# Shaping a minibinder against HU-beta

The surface this binder covers on HU-beta, a bacterial DNA-binding protein from Eubacteriales, is largely hydrophobic. It includes the target's helical F9, I13, M27, F31 and W32 and its strand residues F47, I50, F53 and F82, with lysines at the edges.

Target sequence: METVNKKEFACKIAEKGGFYKKDAVKMTELFWETLLDYLSEGKKVNFYGIGHFELKTVREKEARNPKTGEPCIVPEHRKVKFYSSETLADRIEAE

The starting binder has 71 residues, with two helices joined by a loop: SEEEIQEGLMEFALGFGIAIQAMDEAEDKAEEEGLEEYSEETQAKLEKSYDIAIDHMVKGMKTIMKALAEQ

Backbone model:
């Protein structure tokens, strides 16, 4: 499972919003954990008017160790994908 | 109220989704360009999207915390 820079986002949220860092971290972690719980059960998580989240499997692939030049294996893992609604996509482009 | 908490959660989810989508798009662009690191253009776009995402997450969190304090 790939970890997003949740702490970086939480710190910035706290800074911009005037929150305690611990509160921003907690909110971000709870959201992520709850989302992953539902997605791991094979469910889609849909937010009407916003879009939906899905869990996608990224297959095992070969990569190269840049220091040794030797092939290495990036194992199969899952990541969260977000698909925006048509309304949201229009709003993002206008910003 | 529960409606206010839901509204804040929706706003937070929006920002979270924008950030995830922006990151996926940057990774796809780097792969198309054959780059191990993002180009300056891709990095600038990603950072702009992160700012937008964070603004939504801040707004959502403020809404939720205000609603919880009123309960």

Every structure and outcome here comes from computation, not from a laboratory measurement. Each mutant is compared with the parent sequence, meaning the best design so far, and its substitutions carry forward only if it improves on that parent.

## F16Y + D24R

Does F16Y + D24R strengthen binding? No, predicted binding gets weaker. In the parent's first helix, F16 rests against the target's F31 and W32, and D24 forms salt bridges with target K79 and K81. Arginine would bring positive charge to those lysines, a plausible cost, but the mutant cannot be placed reliably enough to tell.

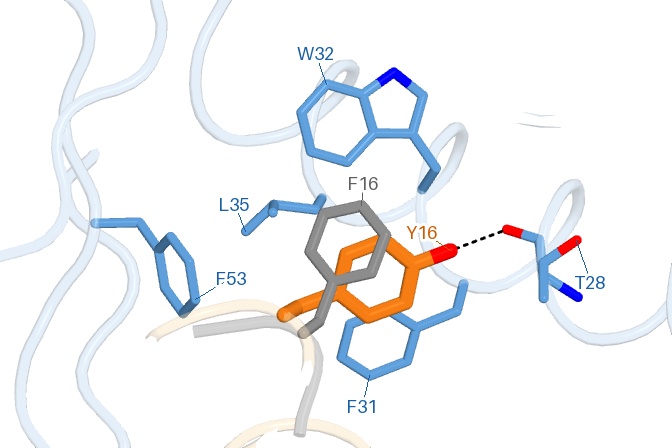
F16Y beside target F31 and W32, with the old side chain gray, the new one orange and target residues blue. Here and below, any dashes link polar atoms that lie close in one sampled model; the description keeps to bonds found in a majority of the models.

## A13L + D24E

How does A13L + D24E change affinity? It is predicted to lower it sharply. The binder's small A13 sits against target F31 and F47, where leucine may be too bulky. Glutamate keeps the charge of binder D24 but lengthens its reach. The mutant's position is too uncertain to show either effect.

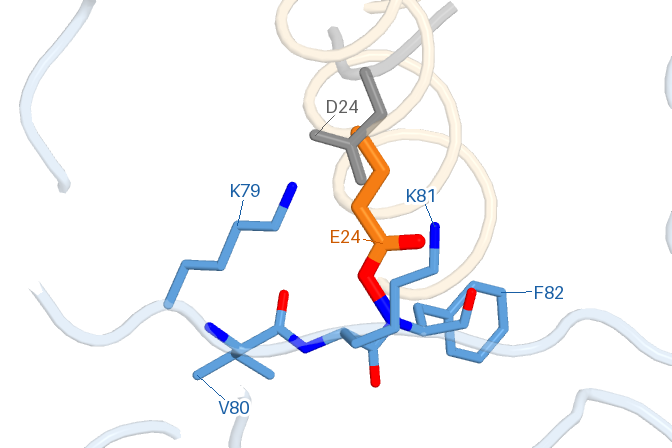
D24E near target K79 and K81.

## A13W + G17Y + I52R

Would the binder bind better or worse after A13W + G17Y + I52R? Far worse, the prediction says. Large rings replace binder A13 and G17, the latter lying just by target F53 and F82. Binder I52 only grazes target E95. Crowding seems likely, though no dependable arrangement emerges.

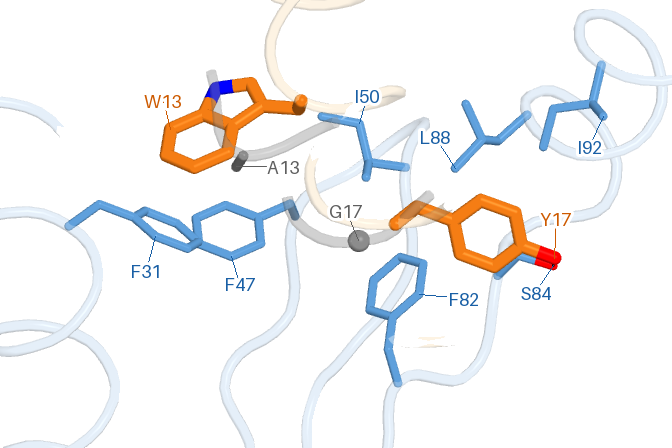
A13W and G17Y among target F31, F47, I50 and F82.

## Y50Q + M57I

Is there any binding penalty from Y50Q + M57I? None is predicted, and no bonus either. On the binder's second helix, Q50 only brushes the target F9 that tyrosine leaned on, while I57 keeps methionine's contacts with target F9 and I13. This patch appears to tolerate some variation.

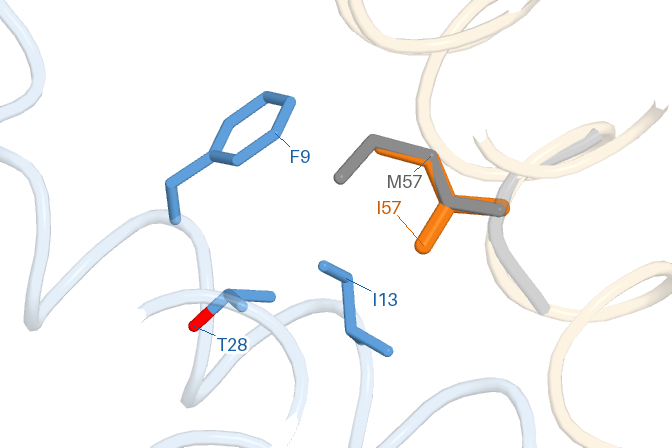
M57I beside target F9 and I13.

## F16N + M23R + E36M

Is binding preserved in the F16N + M23R + E36M mutant? It is preserved and improved in the prediction, so this becomes the parent sequence. Binder N16 stays against target F31 and adds a hydrogen bond to W32. Binder R23 trades methionine's contact with target V4 for a hydrogen bond to the V80 backbone. In the loop, M36 grazes target P66, where glutamate had no lasting contact. The new hydrogen bonds may help, but their contributions cannot be separated.

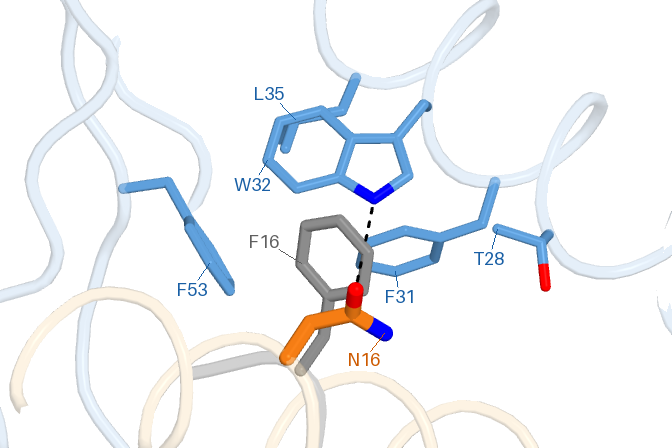
F16N beside target F31 and W32.

## I20L + E37P

Does I20L + E37P strengthen binding? Yes, predicted binding strengthens, and both substitutions are kept. Binder L20 retains isoleucine's hydrophobic neighbors, target W32, F53, V80 and F82, while leaving K81. Binder P37 meets target E2 and V74, which glutamate did not. Proline may also steady the loop.

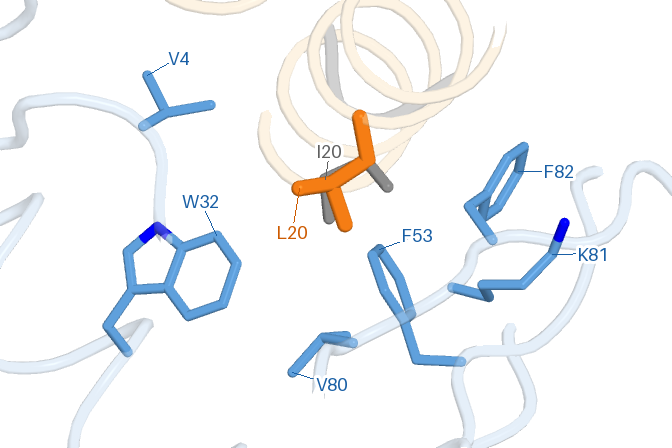
I20L among target W32, F53, V80 and F82.

## R23M + I54M

How does R23M + I54M change affinity? It probably lowers it, going by the prediction. Binder M54 keeps isoleucine's contacts with target F9, K12 and I13 and adds K16. Binder M23, however, loses arginine's hydrogen bond to the target V80 backbone and finds no replacement. That bond may outweigh arginine's awkward proximity to the positive target K79.

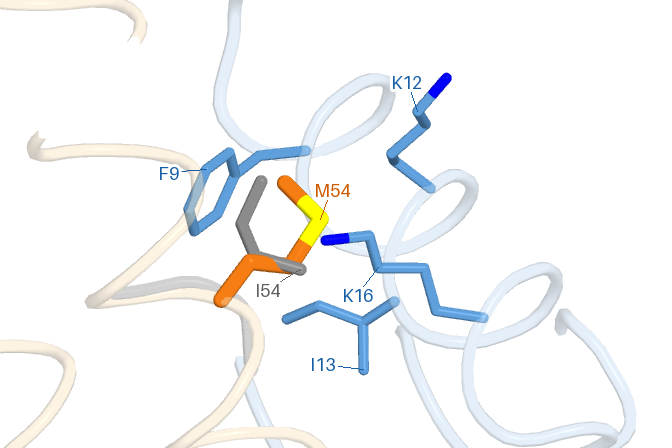
I54M against target F9, K12, I13 and K16.

## R23V + D24E

Would the binder bind better or worse after R23V + D24E? Worse, apparently, in the modelled complex. Binder V23 cannot donate a side-chain hydrogen bond and loses touch with the target. Binder E24 keeps the salt bridge to target K81 but drops K79. Either loss could matter.

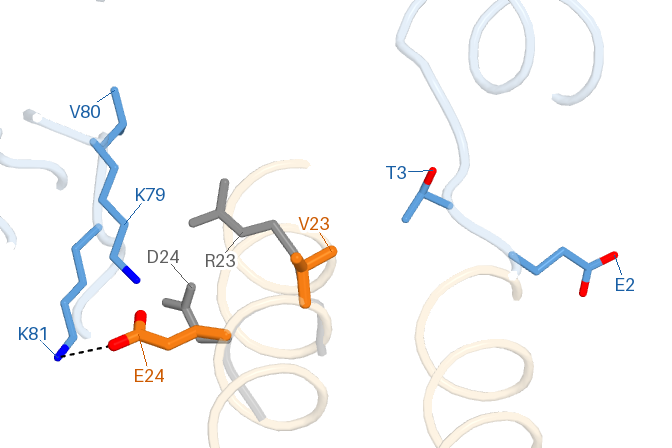
R23V and D24E near target K79, V80 and K81.

## L20Y + G34A

Is there any binding penalty from L20Y + G34A? Yes, a penalty is predicted. Binder Y20 keeps target W32 but loses F53, V80 and F82, suggesting that the ring fits poorly. Binder A34 gives up glycine's backbone hydrogen bond with target R64 and only skims P66.

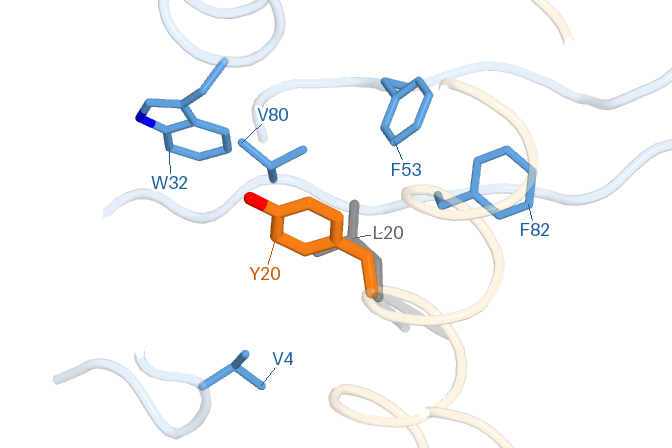
L20Y near target W32, F53, V80 and F82.

## L14Q + D51S

Is binding preserved in the L14Q + D51S mutant? Yes, predicted binding is essentially preserved, so the parent sequence stays. Binder Q14 holds on to target I50 but loses L88. Binder S51 hydrogen-bonds to target K16, which aspartate scarcely reached. Gains and losses may cancel.

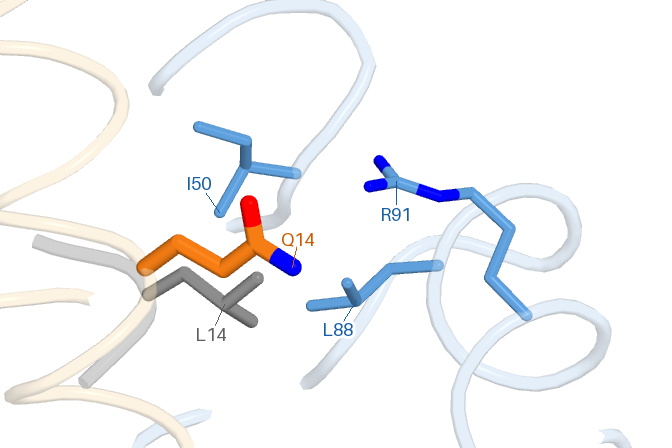
L14Q near target I50 and L88.

## E2K + E27N

Does E2K + E27N strengthen binding? Yes, it is predicted to, and both substitutions carry forward. Binder position 2 has no stable target contact before or after. Binder N27 gives up glutamate's salt bridge with target K79 but also removes a negative charge beside the target's own E2. Relieving that repulsion may help. Binder L20 also gains target T3, and binder Y38 hydrogen-bonds to target H77.

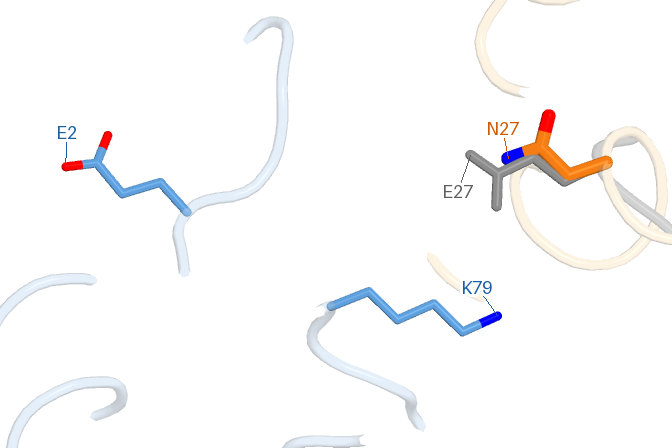
E27N near target E2 and K79.

## M10Q + P37S

How does M10Q + P37S change affinity? The prediction leaves it about unchanged. Binder Q10 only skims target F47 and I50, where methionine sat snugly. Binder S37 exchanges proline's contact with target V74 for a light touch on P66. The contacts do not explain why this looser fit costs so little.

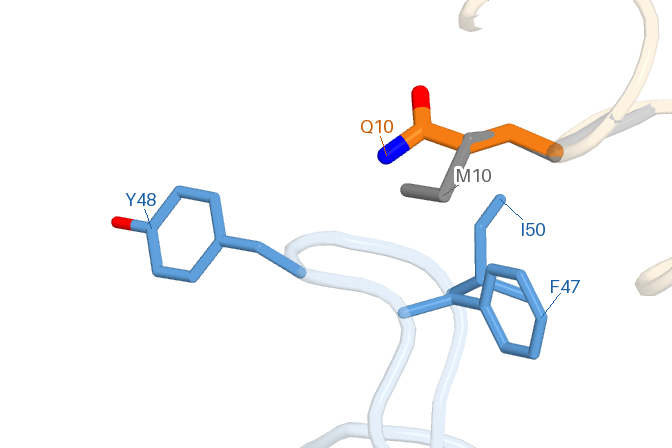
M10Q near target F47, Y48 and I50.

## G17A + M36E

Would the binder bind better or worse after G17A + M36E? Worse, as computed. Binder A17 fits closer to target F53 and F82 than glycine did. Binder E36, though, loses methionine's contacts with target N65, P66 and C72, and the loop's backbone hydrogen bonds to target R64 disappear. The detached loop is a plausible cause.

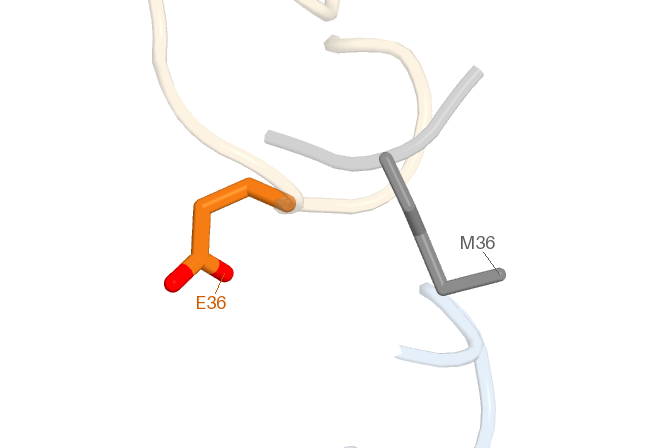
M36E, with the old binder laid onto the new pose and no target residue close enough to draw.

## L14R + K62L

Is there any binding penalty from L14R + K62L? Yes, a large predicted one. In the parent, binder L14 touches target I50 and L88, and binder K62 lies on target G17 and F19. Glutamine was tolerated at 14, so arginine's charge or length may be the trouble. With no trustworthy placement of the mutant, K62L remains a suspect too.

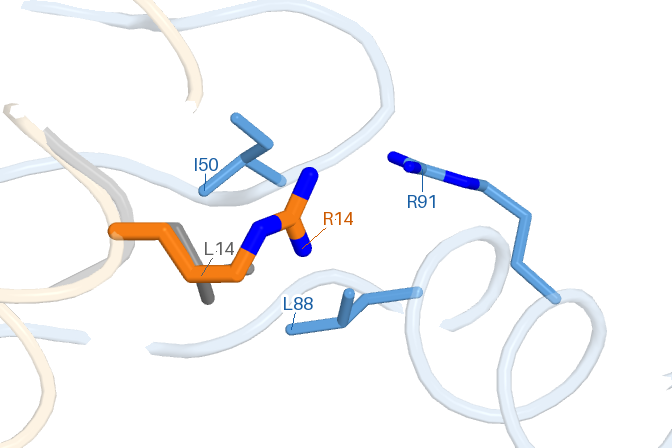
L14R near target I50, L88 and R91, with the mutant laid onto the earlier design's pose.

## A13L + Q43N

Is binding preserved in the A13L + Q43N mutant? No, predicted binding is greatly reduced. Binder L13 touches target F31 and F47 but loses F53, and the neighboring binder L9 and F12 shed contacts too. Binder N43 merely grazes target V4, where glutamine was free. As with the earlier enlargements of A13, extra bulk may push the helix out of place.

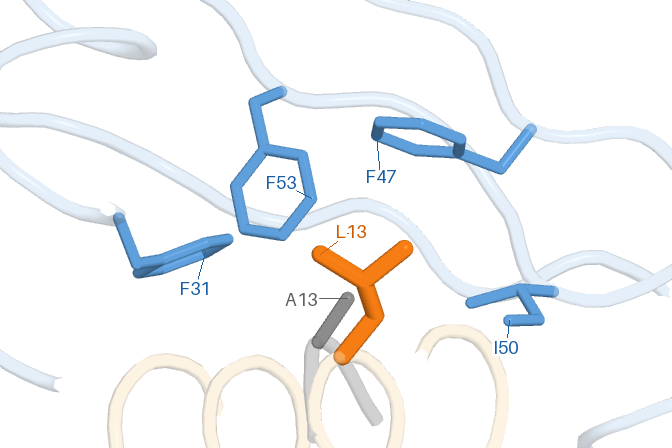
A13L among target F31, F47, I50 and F53.

## E4K + Y38P

Does E4K + Y38P strengthen binding? Yes, in the prediction, making this the parent sequence. Binder position 4 stays clear of the target, P38 loses tyrosine's hydrogen bond to target H77, and nearby loop contacts thin out. The contacts do not account for the gain.

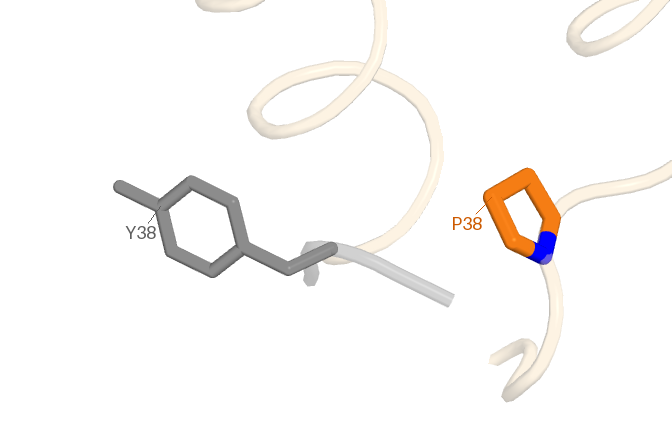
Y38P, with the old binder laid onto the new pose and no target residue within drawing range.

## E7K + P37S

How does E7K + P37S change affinity? It is predicted to raise it, and both substitutions are adopted. Binder position 7 makes no lasting contact either way. Binder S37 brushes target P66 where proline now had no partner, and binder M36 regains target N65 and P66. The loop may sit better, although P37S brought no gain alongside M10Q.

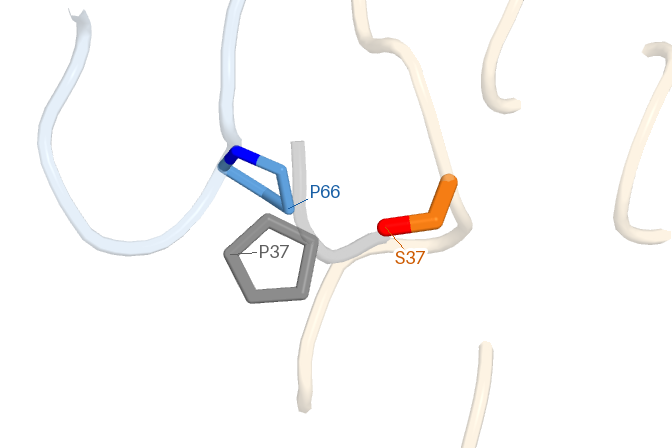
P37S near target P66, with the old binder laid onto the new pose.

## M10E + Y50L

Would the binder bind better or worse after M10E + Y50L? Far worse, by prediction. Binder L50 still rests on target F9, while binder E10 keeps target I50 but loses F47. Since neutral glutamine was tolerated at 10, placing a charge in this hydrophobic patch is a likely cost, though Y50L may contribute.

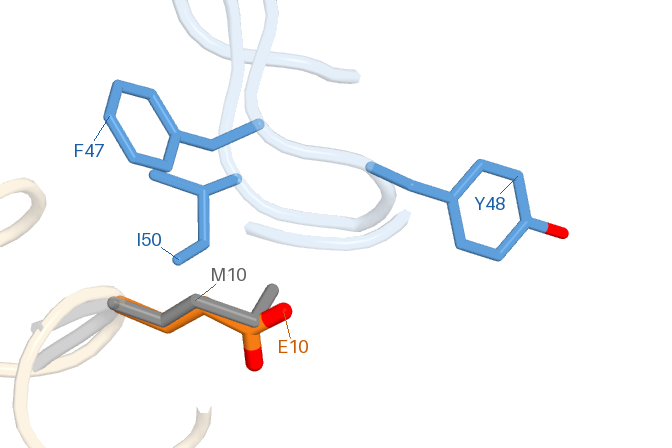
M10E near target F47, Y48 and I50.

## The resulting design

The best design is the mutant that added E7K + P37S: SKEKIQKGLMEFALGNGIALQARDEANDKAEEEGLMSPSEETQAKLEKSYDIAIDHMVKGMKTIMKALAEQ

Relative to the start, it carries E2K, E4K, E7K, F16N, I20L, M23R, E27N, E36M, E37S and Y38P. Its predicted binding is far better, and its interface is modelled with confidence.

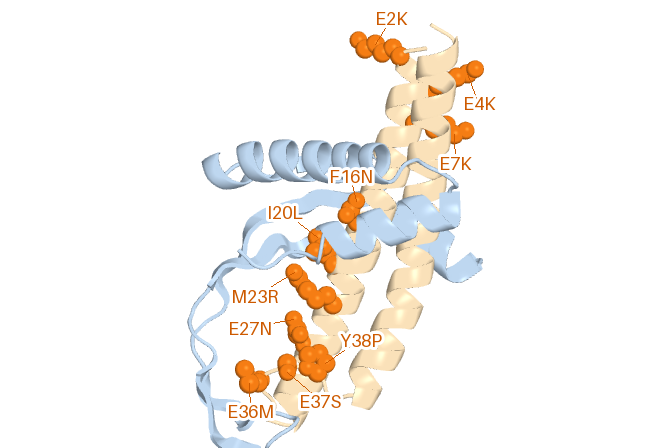
The final complex, with the target pale blue, the binder pale orange and side chains that differ from the start as orange spheres.

## What this target wants

The predictions favor a close hydrophobic fit. On the binder's first helix, L9, F12 and a small A13 cover target F31 and its neighbors, and L20 fits among target W32, F53, V80 and F82. On the second, I54, M57, V58 and M61 cover the target's surface from F9 to M27.

They also favor well-placed polar groups: binder N16 for target W32, R23 for the target backbone at E2, T3 and V80, and D24 for target K79 and K81. In the loop, binder G34 and M36 hold the target strand around R64. Lysines at binder positions 2, 4 and 7 accompany gains without direct contacts.

The predictions disfavor bulk at binder position 13, tyrosine at 20, charge at 10 or 14, glutamate at 36, and replacing R23 or D24. Every substitution was tested in combination, so each of these preferences is an inference.